The site on this bacterial toxin posed a problem of mixed chemistry: a binder had to cover aromatic and aliphatic side chains spread over a helix, strands and loops, while accommodating the charged groups among them.

Target sequence: MRVVKETFGFDWDEGNREKPRSHGLTPEETEEAFFDENKVAFADWKHSAKEQRITLLGKTKKGRLLNITYMIRAKKIRIITARPINRKEVALYEKAA

Starting binder, a 63-residue minibinder: SAAEERSLRIYQIILDAILVAILSEKQVARILGYSWEEVKGNPRKYREVKRMVREAKRLYKAR

The two are predicted to dock like this:
């Protein structure tokens, strides 16, 4: 396995730090969903934008299921939106688990 | 270190995203922080882009 230096991470700034808080989520809790071994990811095919957006369905350490839309730029994951999963999405998550 | 371990886990998440989104070499360059013009003019950067695509494809085949 190739040794990876400390260069990959999450990108938080004033533009996105507060977005999770509208749903009672901290940045740390939001990041937890990315490390769920049962997470489900799919591409957002809606746009032909230069930067592809990915949707993640993932579970936090406390068991909260989230829908997160993110992009990747300059070795960082940038969260665009984060919200609780809805009923239709629960089925997608459970089927993949 | 713990920071290096976390960075490696995030790298694996990014490789999975490349598979899911079927990202082009141009998009992978952007993930690495390069413009496409930089990559086309720099063989080392282009090899880095190609390596990342290959690693993502290996992850897919291992499934």
């Amino acid at each position: 396995m190739r040794v990876v230096k400390e260069t990959f991470g999450f990108d938080w700034d004033e533009g996105n730090r507060e977005k999770p808080r509208s749903h009672g989520l901290t940045p740390e809790e939001t990041e937890e969903a990315f490390f769920d071994e049962n997470k489900v990811a799919f591409a957002d095919w809606k746009h032909s934008a230069k930067e592809q957006r990915i949707t993640l369905l993932g579970k936090t350490k406390k068991g909260r299921l989230l829908n997160i839309t993110y992009m990747i730029r300059a070795k960082k994951i940038r969260i665009i939106t984060a919200r609780p999963i809805n009923r239709k999405e629960v089925a997608l998550y459970e089927k993949a688990a | 270190s713990a920071a290096e371990e976390r960075s490696l886990r995030i790298y694996q998440i990014i490789l999975d995203a490349i598979l899911v989104a079927i990202l082009s070499e141009k998009q992978v360059a952007r993930i690495l922080g390069y413009s496409w013009e930089e990559v086309k003019g720099n063989p080392r950067k282009y090899r880095e882009v190609k390596r990342m695509v290959r690693e993502a494809k290996r992850l897919y085949k291992a499934r």

All structures and binding effects described here were computed, and none was tested experimentally.

In the starting model, the binder's first helix lay across target F8, F34, F35 and I54, and its second helix met the target backbone at A74 and K75. Each mutant carried two binder swaps and was compared with the parent, the most favorable design up to that point.

## Mutant 1: I13G and Q27E

Binder I13, in the first helix, rested against target F34 and F35, while Q27, in the second, grazed target K50 and Q52. The I13G/Q27E variant was predicted to lose much of its affinity, and it could not be placed reliably on the target. Glycine probably left the aromatic pair uncovered and loosened the helix, although the new charge at position 27 may have contributed.

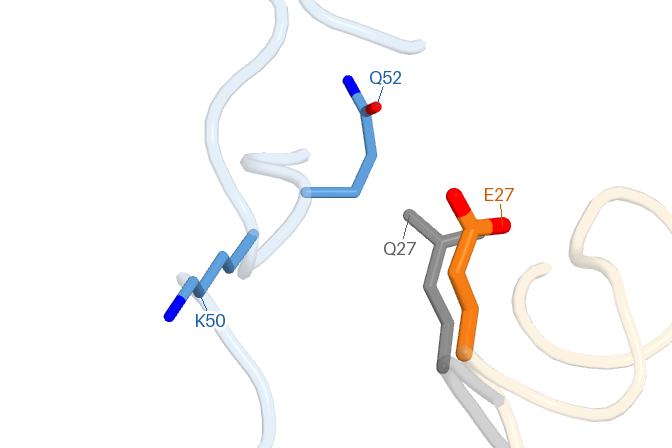
Q27E near target K50 and Q52, with the mutant overlaid on the parent's pose (old side chain gray, new one orange, target residues blue). Here and below, any dashes link polar atoms that lie close in one sampled model; the text follows the consensus of the predictions, so the two can differ.

## Mutant 2: A3E and I31V

Binder A3, early in the first helix, had no persistent partner. I31, in the second helix, contacted target I72 and formed backbone hydrogen bonds with target A74 and K75. The predicted consequence was strengthened binding, and this mutant became the parent. E3 stayed free and V31 kept the same partners, so the contacts did not explain the gain. The shorter valine may have fitted more easily, or glutamate may have stabilized the helix's amino end.

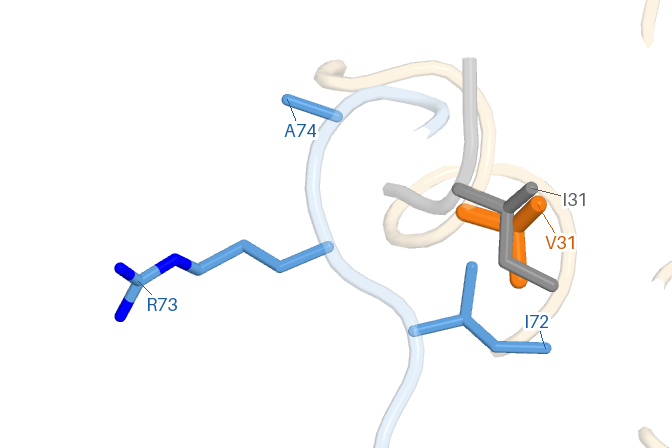
I31V beside target I72, R73 and A74.

## Mutant 3: L23H and V31L

Binder L23, in the loop after the first helix, leaned on target Q52, and V31 sat against target I72. Together the swaps were a large predicted loss for binding, and no dependable pose emerged. Leucine lacks the beta branch of valine and isoleucine and may have disturbed the neighboring backbone hydrogen bonds. The more polar histidine could equally have been responsible.

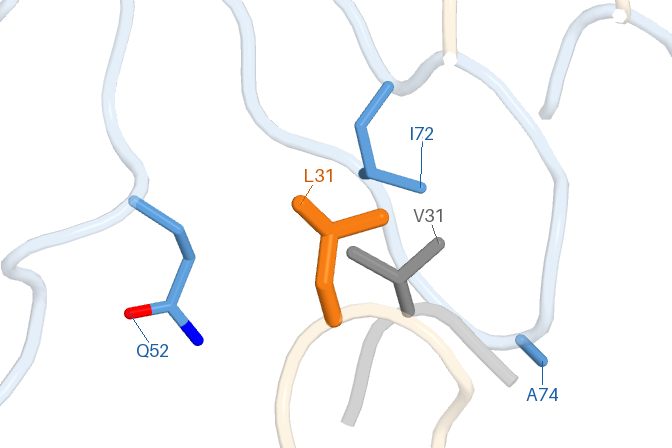
V31L with target Q52, I72 and A74.

## Mutant 4: A2L and L23M

Binder A2, at the start of the first helix, made no lasting target contact, and L23 lay against target Q52. The A2L/L23M variant gained substantially in predicted affinity and became the parent. L2 found no partner, while M23 lightly brushed target Q52, I54 and I72. Flexible methionine may have suited this partly hydrophobic surface, but such faint contacts hardly accounted for the size of the gain, and neither swap was tried alone.

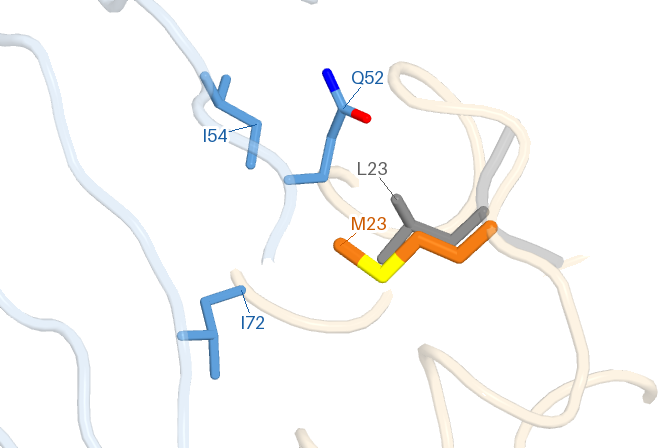
L23M near target Q52, I54 and I72.

## Mutant 5: E4S and A17G

Both swaps fell in the binder's first helix, where E4 had no regular partner and A17 touched target I54. The computed consequence was greatly weakened binding, with no trustworthy placement of the binder. A17G was the likelier cause, since glycine removed a contacting methyl group and tends to destabilize helices.

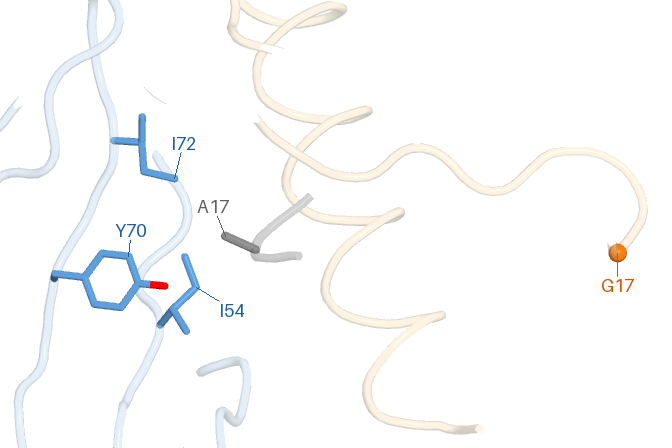
A17G near target I54, Y70 and I72, with the mutant overlaid on the parent's pose.

## Mutant 6: A17M and R30A

Binder A17 faced target I54. R30, in the second helix, lay along target K50 and hydrogen-bonded to its backbone, and also made a backbone-to-backbone bond with target A74. The pair was a large loss for modeled binding. M17 reached target Y70 and I72 as well as I54, A30 kept only the A74 bond, and binder S7 lost contact with target T7. Despite its added contacts, methionine may have been too bulky to let the helix seat properly, though the arginine's removal could also have mattered.

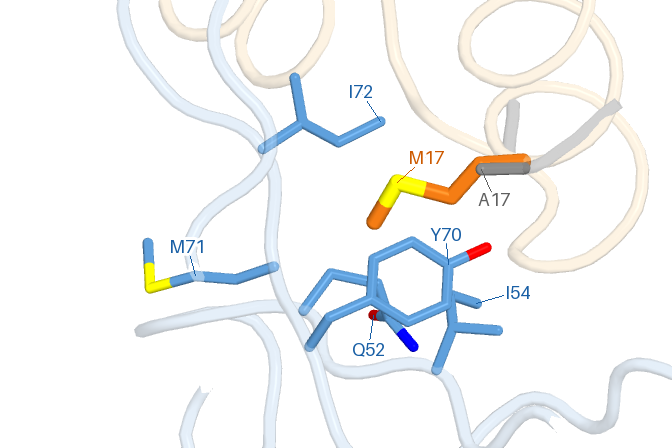
A17M among target Q52, I54, Y70, M71 and I72.

## Mutant 7: E4S and L19V

Neither E4 nor L19, both in the binder's first helix, consistently touched the target. This variant was predicted to keep roughly the same affinity, and the parent was retained. S4 skimmed target V3 and K5, V19 remained unengaged, and binder S7 again parted from target T7. The tolerance of E4S here pointed to A17G as the damaging swap in mutant 5.

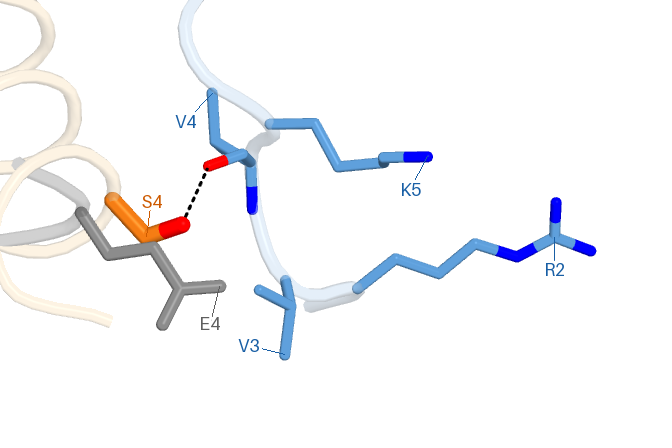
E4S near target R2, V3, V4 and K5.

## Mutant 8: E4S and I22A

The unengaged binder E4 was swapped along with I22, a loop residue resting on target W45. The expected consequence was essentially preserved binding, so the parent stood. S4 had no stable partner, and the contact between binder S7 and target T7 lapsed. A22 still reached W45, suggesting that a methyl group sufficed there.

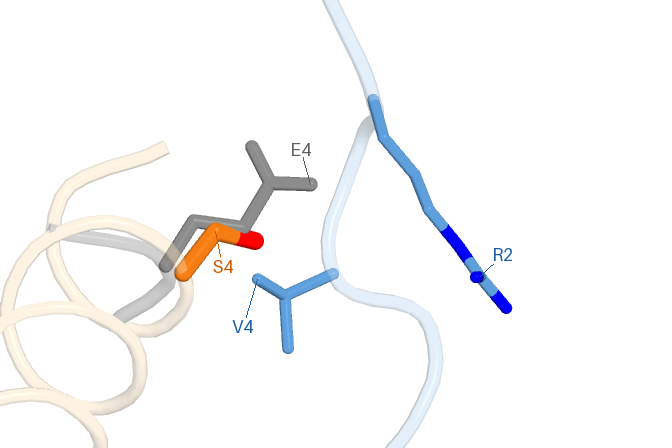
E4S with target R2 and V4.

## Mutant 9: S7F and R9L

In the binder's first helix, S7 touched target T7 and hydrogen-bonded to the backbone of target F8, while R9 lay against target F35. The combination was a predicted loss for binding. Binder F7 settled against target F8 without the hydrogen bond, L9 kept the F35 contact, and target I77 exchanged binder I10 for I13. Added nonpolar surface apparently did not repay the lost bond and the shifted packing, although the two swaps were not separated.

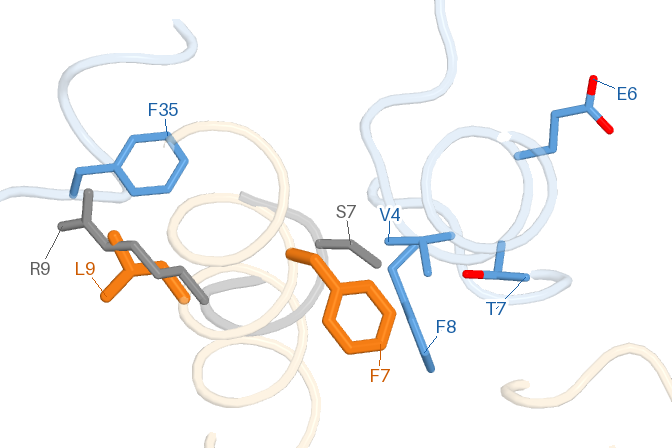
S7F and R9L with target V4, E6, T7, F8 and F35.

## Mutant 10: R6V and M23N

Binder R6, in the first helix, formed a salt bridge with target E31 and rested on target F35. M23 made light contact with target Q52, I54 and I72. The R6V/M23N variant lost much of its computed affinity. V6 could not form the salt bridge and scarcely reached F35, and N23 disengaged; either change could have explained the result. Binder S7 also left target T7. New contacts from binder A21 to target A43 and from binder I22 to target Q52 evidently did not compensate.

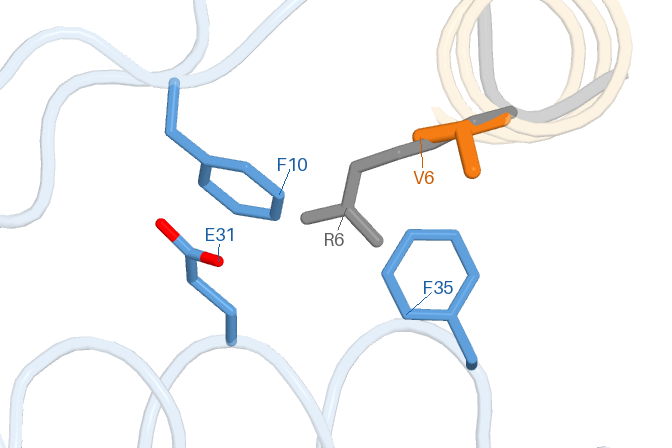
R6V near target F10, E31 and F35.

## Mutant 11: R9N and A17L

Binder R9 contacted target F35, and A17 contacted target I54. The predicted consequence was sharply weakened binding. N9 stayed on F35, and L17 extended from I54 to target Y70 and I72, while binder S7 and R30 stopped resting against target T7 and K50, respectively. The resemblance to A17M suggested that bulk at position 17 displaced the binder, though R9N may have shared the blame.

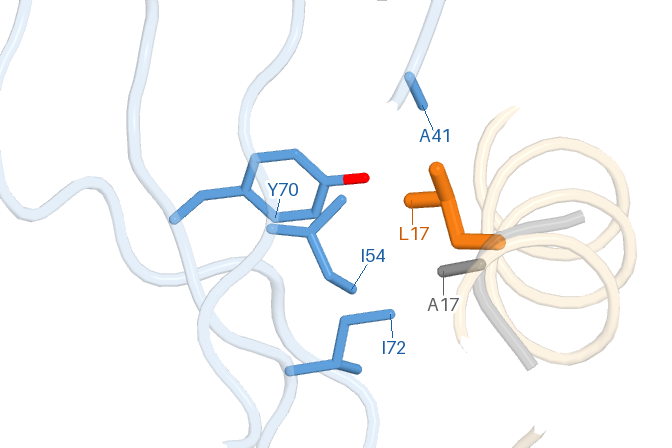
A17L among target A41, I54, Y70 and I72.

## Mutant 12: S1R and V20Q

The binder's terminal S1 was free of the target, whereas V20, late in the first helix, covered target strand residues A41, F42 and A43. These swaps were a large computed loss for binding. R1 remained free, and Q20 only grazed A41 and A43. Binder Q27 gained a hydrogen bond to target Q52, and binder S7 lost target T7. A polar amide was probably a poor replacement for compact valine on this nonpolar patch.

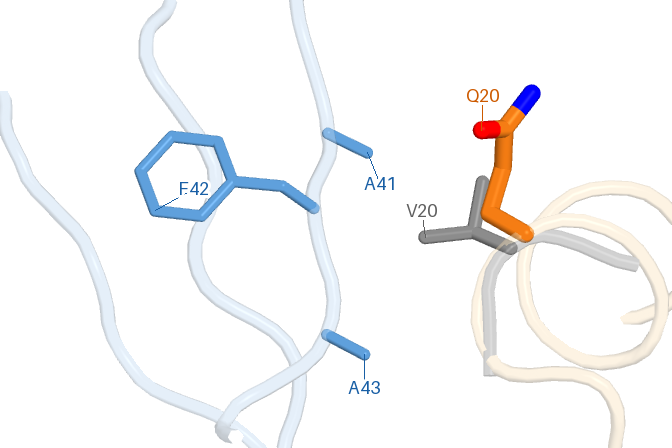
V20Q beside target A41, F42 and A43.

## Mutant 13: S7D and L32E

Binder S7 contacted target T7 and the F8 backbone, and L32, in the second helix, brushed target A74 and K75. The S7D/L32E variant was predicted to lose a great deal of affinity. D7 lost the hydrogen bond and only skimmed T7 and F8. E32 formed a salt bridge with K75, and binder I13, I14 and Q27 gained contacts with target I77, K75 and Q52, respectively. As with S7F, the missing hydrogen bond was a plausible cause, but replacing L32 with a charged residue may also have disturbed the binder's fold.

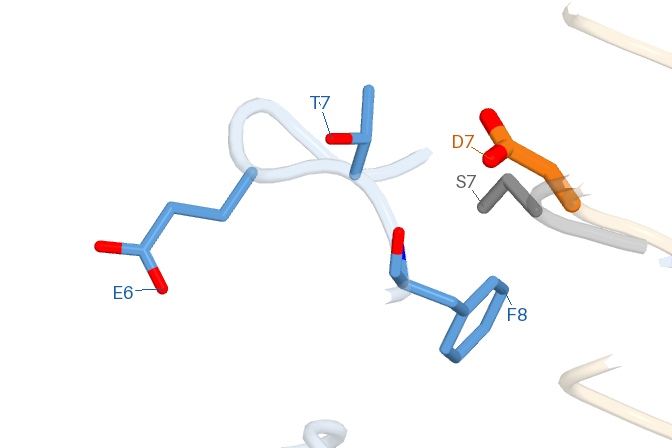
S7D near target E6, T7 and F8.

## Mutant 14: E4R and R30L

Binder E4 had no fixed partner, while R30 engaged target K50 and the A74 backbone. The modeled consequence was largely preserved binding, and the parent was kept. R4 stayed free, L30 retained only the backbone bond to A74, and binder S7 lost target T7. The K50 interactions therefore seemed dispensable, which made A17M the likelier source of the loss in mutant 6.

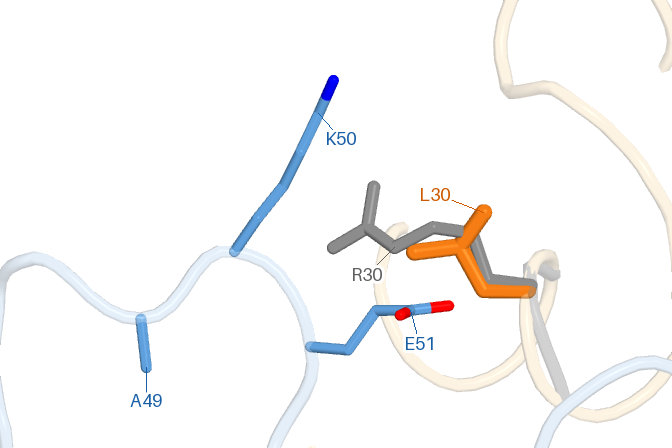
R30L beside target A49, K50 and E51.

## Mutant 15: I13Q and V31M

Binder I13 covered target F34 and F35, and V31 met target I72 alongside its backbone bonds to A74 and K75. The pair was a severe predicted loss for binding, and the binder's position could not be assigned with confidence. Glutamine put a polar group against aromatic rings, and methionine lengthened a side chain at a close backbone approach. Either could have disrupted the interface.

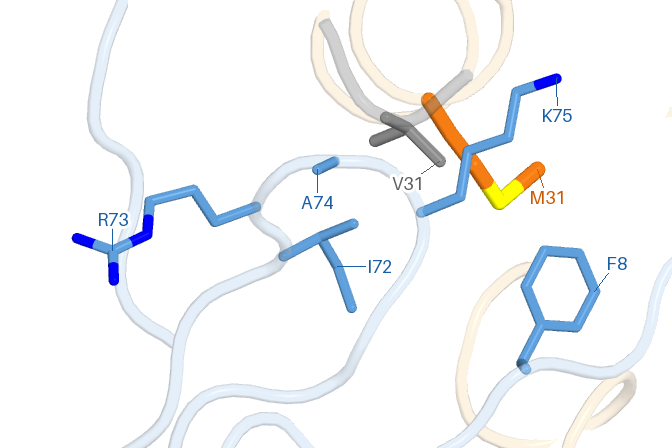
V31M with target F8, I72, R73, A74 and K75.

## Mutant 16: E4A and E48D

Binder E4 lacked a consistent partner, and E48, in the fourth helix, lightly touched target K75. The E4A/E48D variant approximately kept its predicted affinity and did not replace the parent. Neither new residue engaged the target. Binder S7 traded its contact with target T7 for a hydrogen bond to the backbone of target V4, and binder I14 reached target I77. Both swapped positions appeared peripheral.

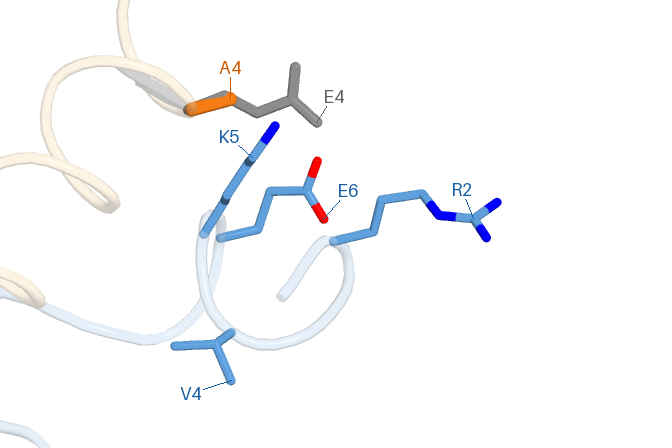
E4A near target R2, V4, K5 and E6.

## Final design and preferences of the site

The best design was mutant 4, which carried A2L, A3E, L23M and I31V. It was predicted to bind far better than the starting binder, with a confidently modeled interface.

Final binder: SLEEERSLRIYQIILDAILVAIMSEKQVARVLGYSWEEVKGNPRKYREVKRMVREAKRLYKAR

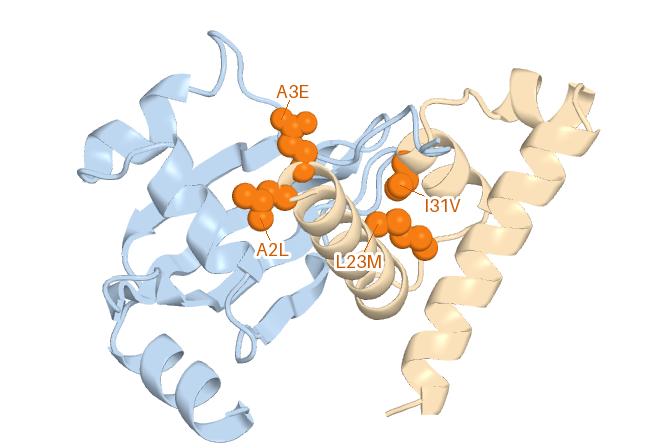
The final complex, with the target pale blue, the binder pale orange and side chains that differ from the start shown as orange spheres.

Because swaps came in pairs, preferences at single positions remained inferences. The predictions favored a nonpolar face on the binder's first helix, with I13 over target F34 and F35, V20 over target A41 to A43, and alanine at position 17 against target I54. Binder I10, Y11 and I14 covered target F8 and its surroundings but were never varied. The favored polar anchors were binder R6, paired with target E31, and S7, bonded to the target F8 backbone. The models also preferred methionine at binder position 23 and a beta-branched residue, valine in the best design, at position 31, where the backbone met target A74 and K75.

Binder positions 4, 19, 22, 30 and 48 tolerated the swaps in the binding-neutral mutants. The predictions argued against glycine or bulky residues at 17, glycine or glutamine at 13, polar residues at 20 and 23, leucine or methionine at 31, and loss of either polar anchor. Overall, they favored a close, size-matched fit over additional contacts.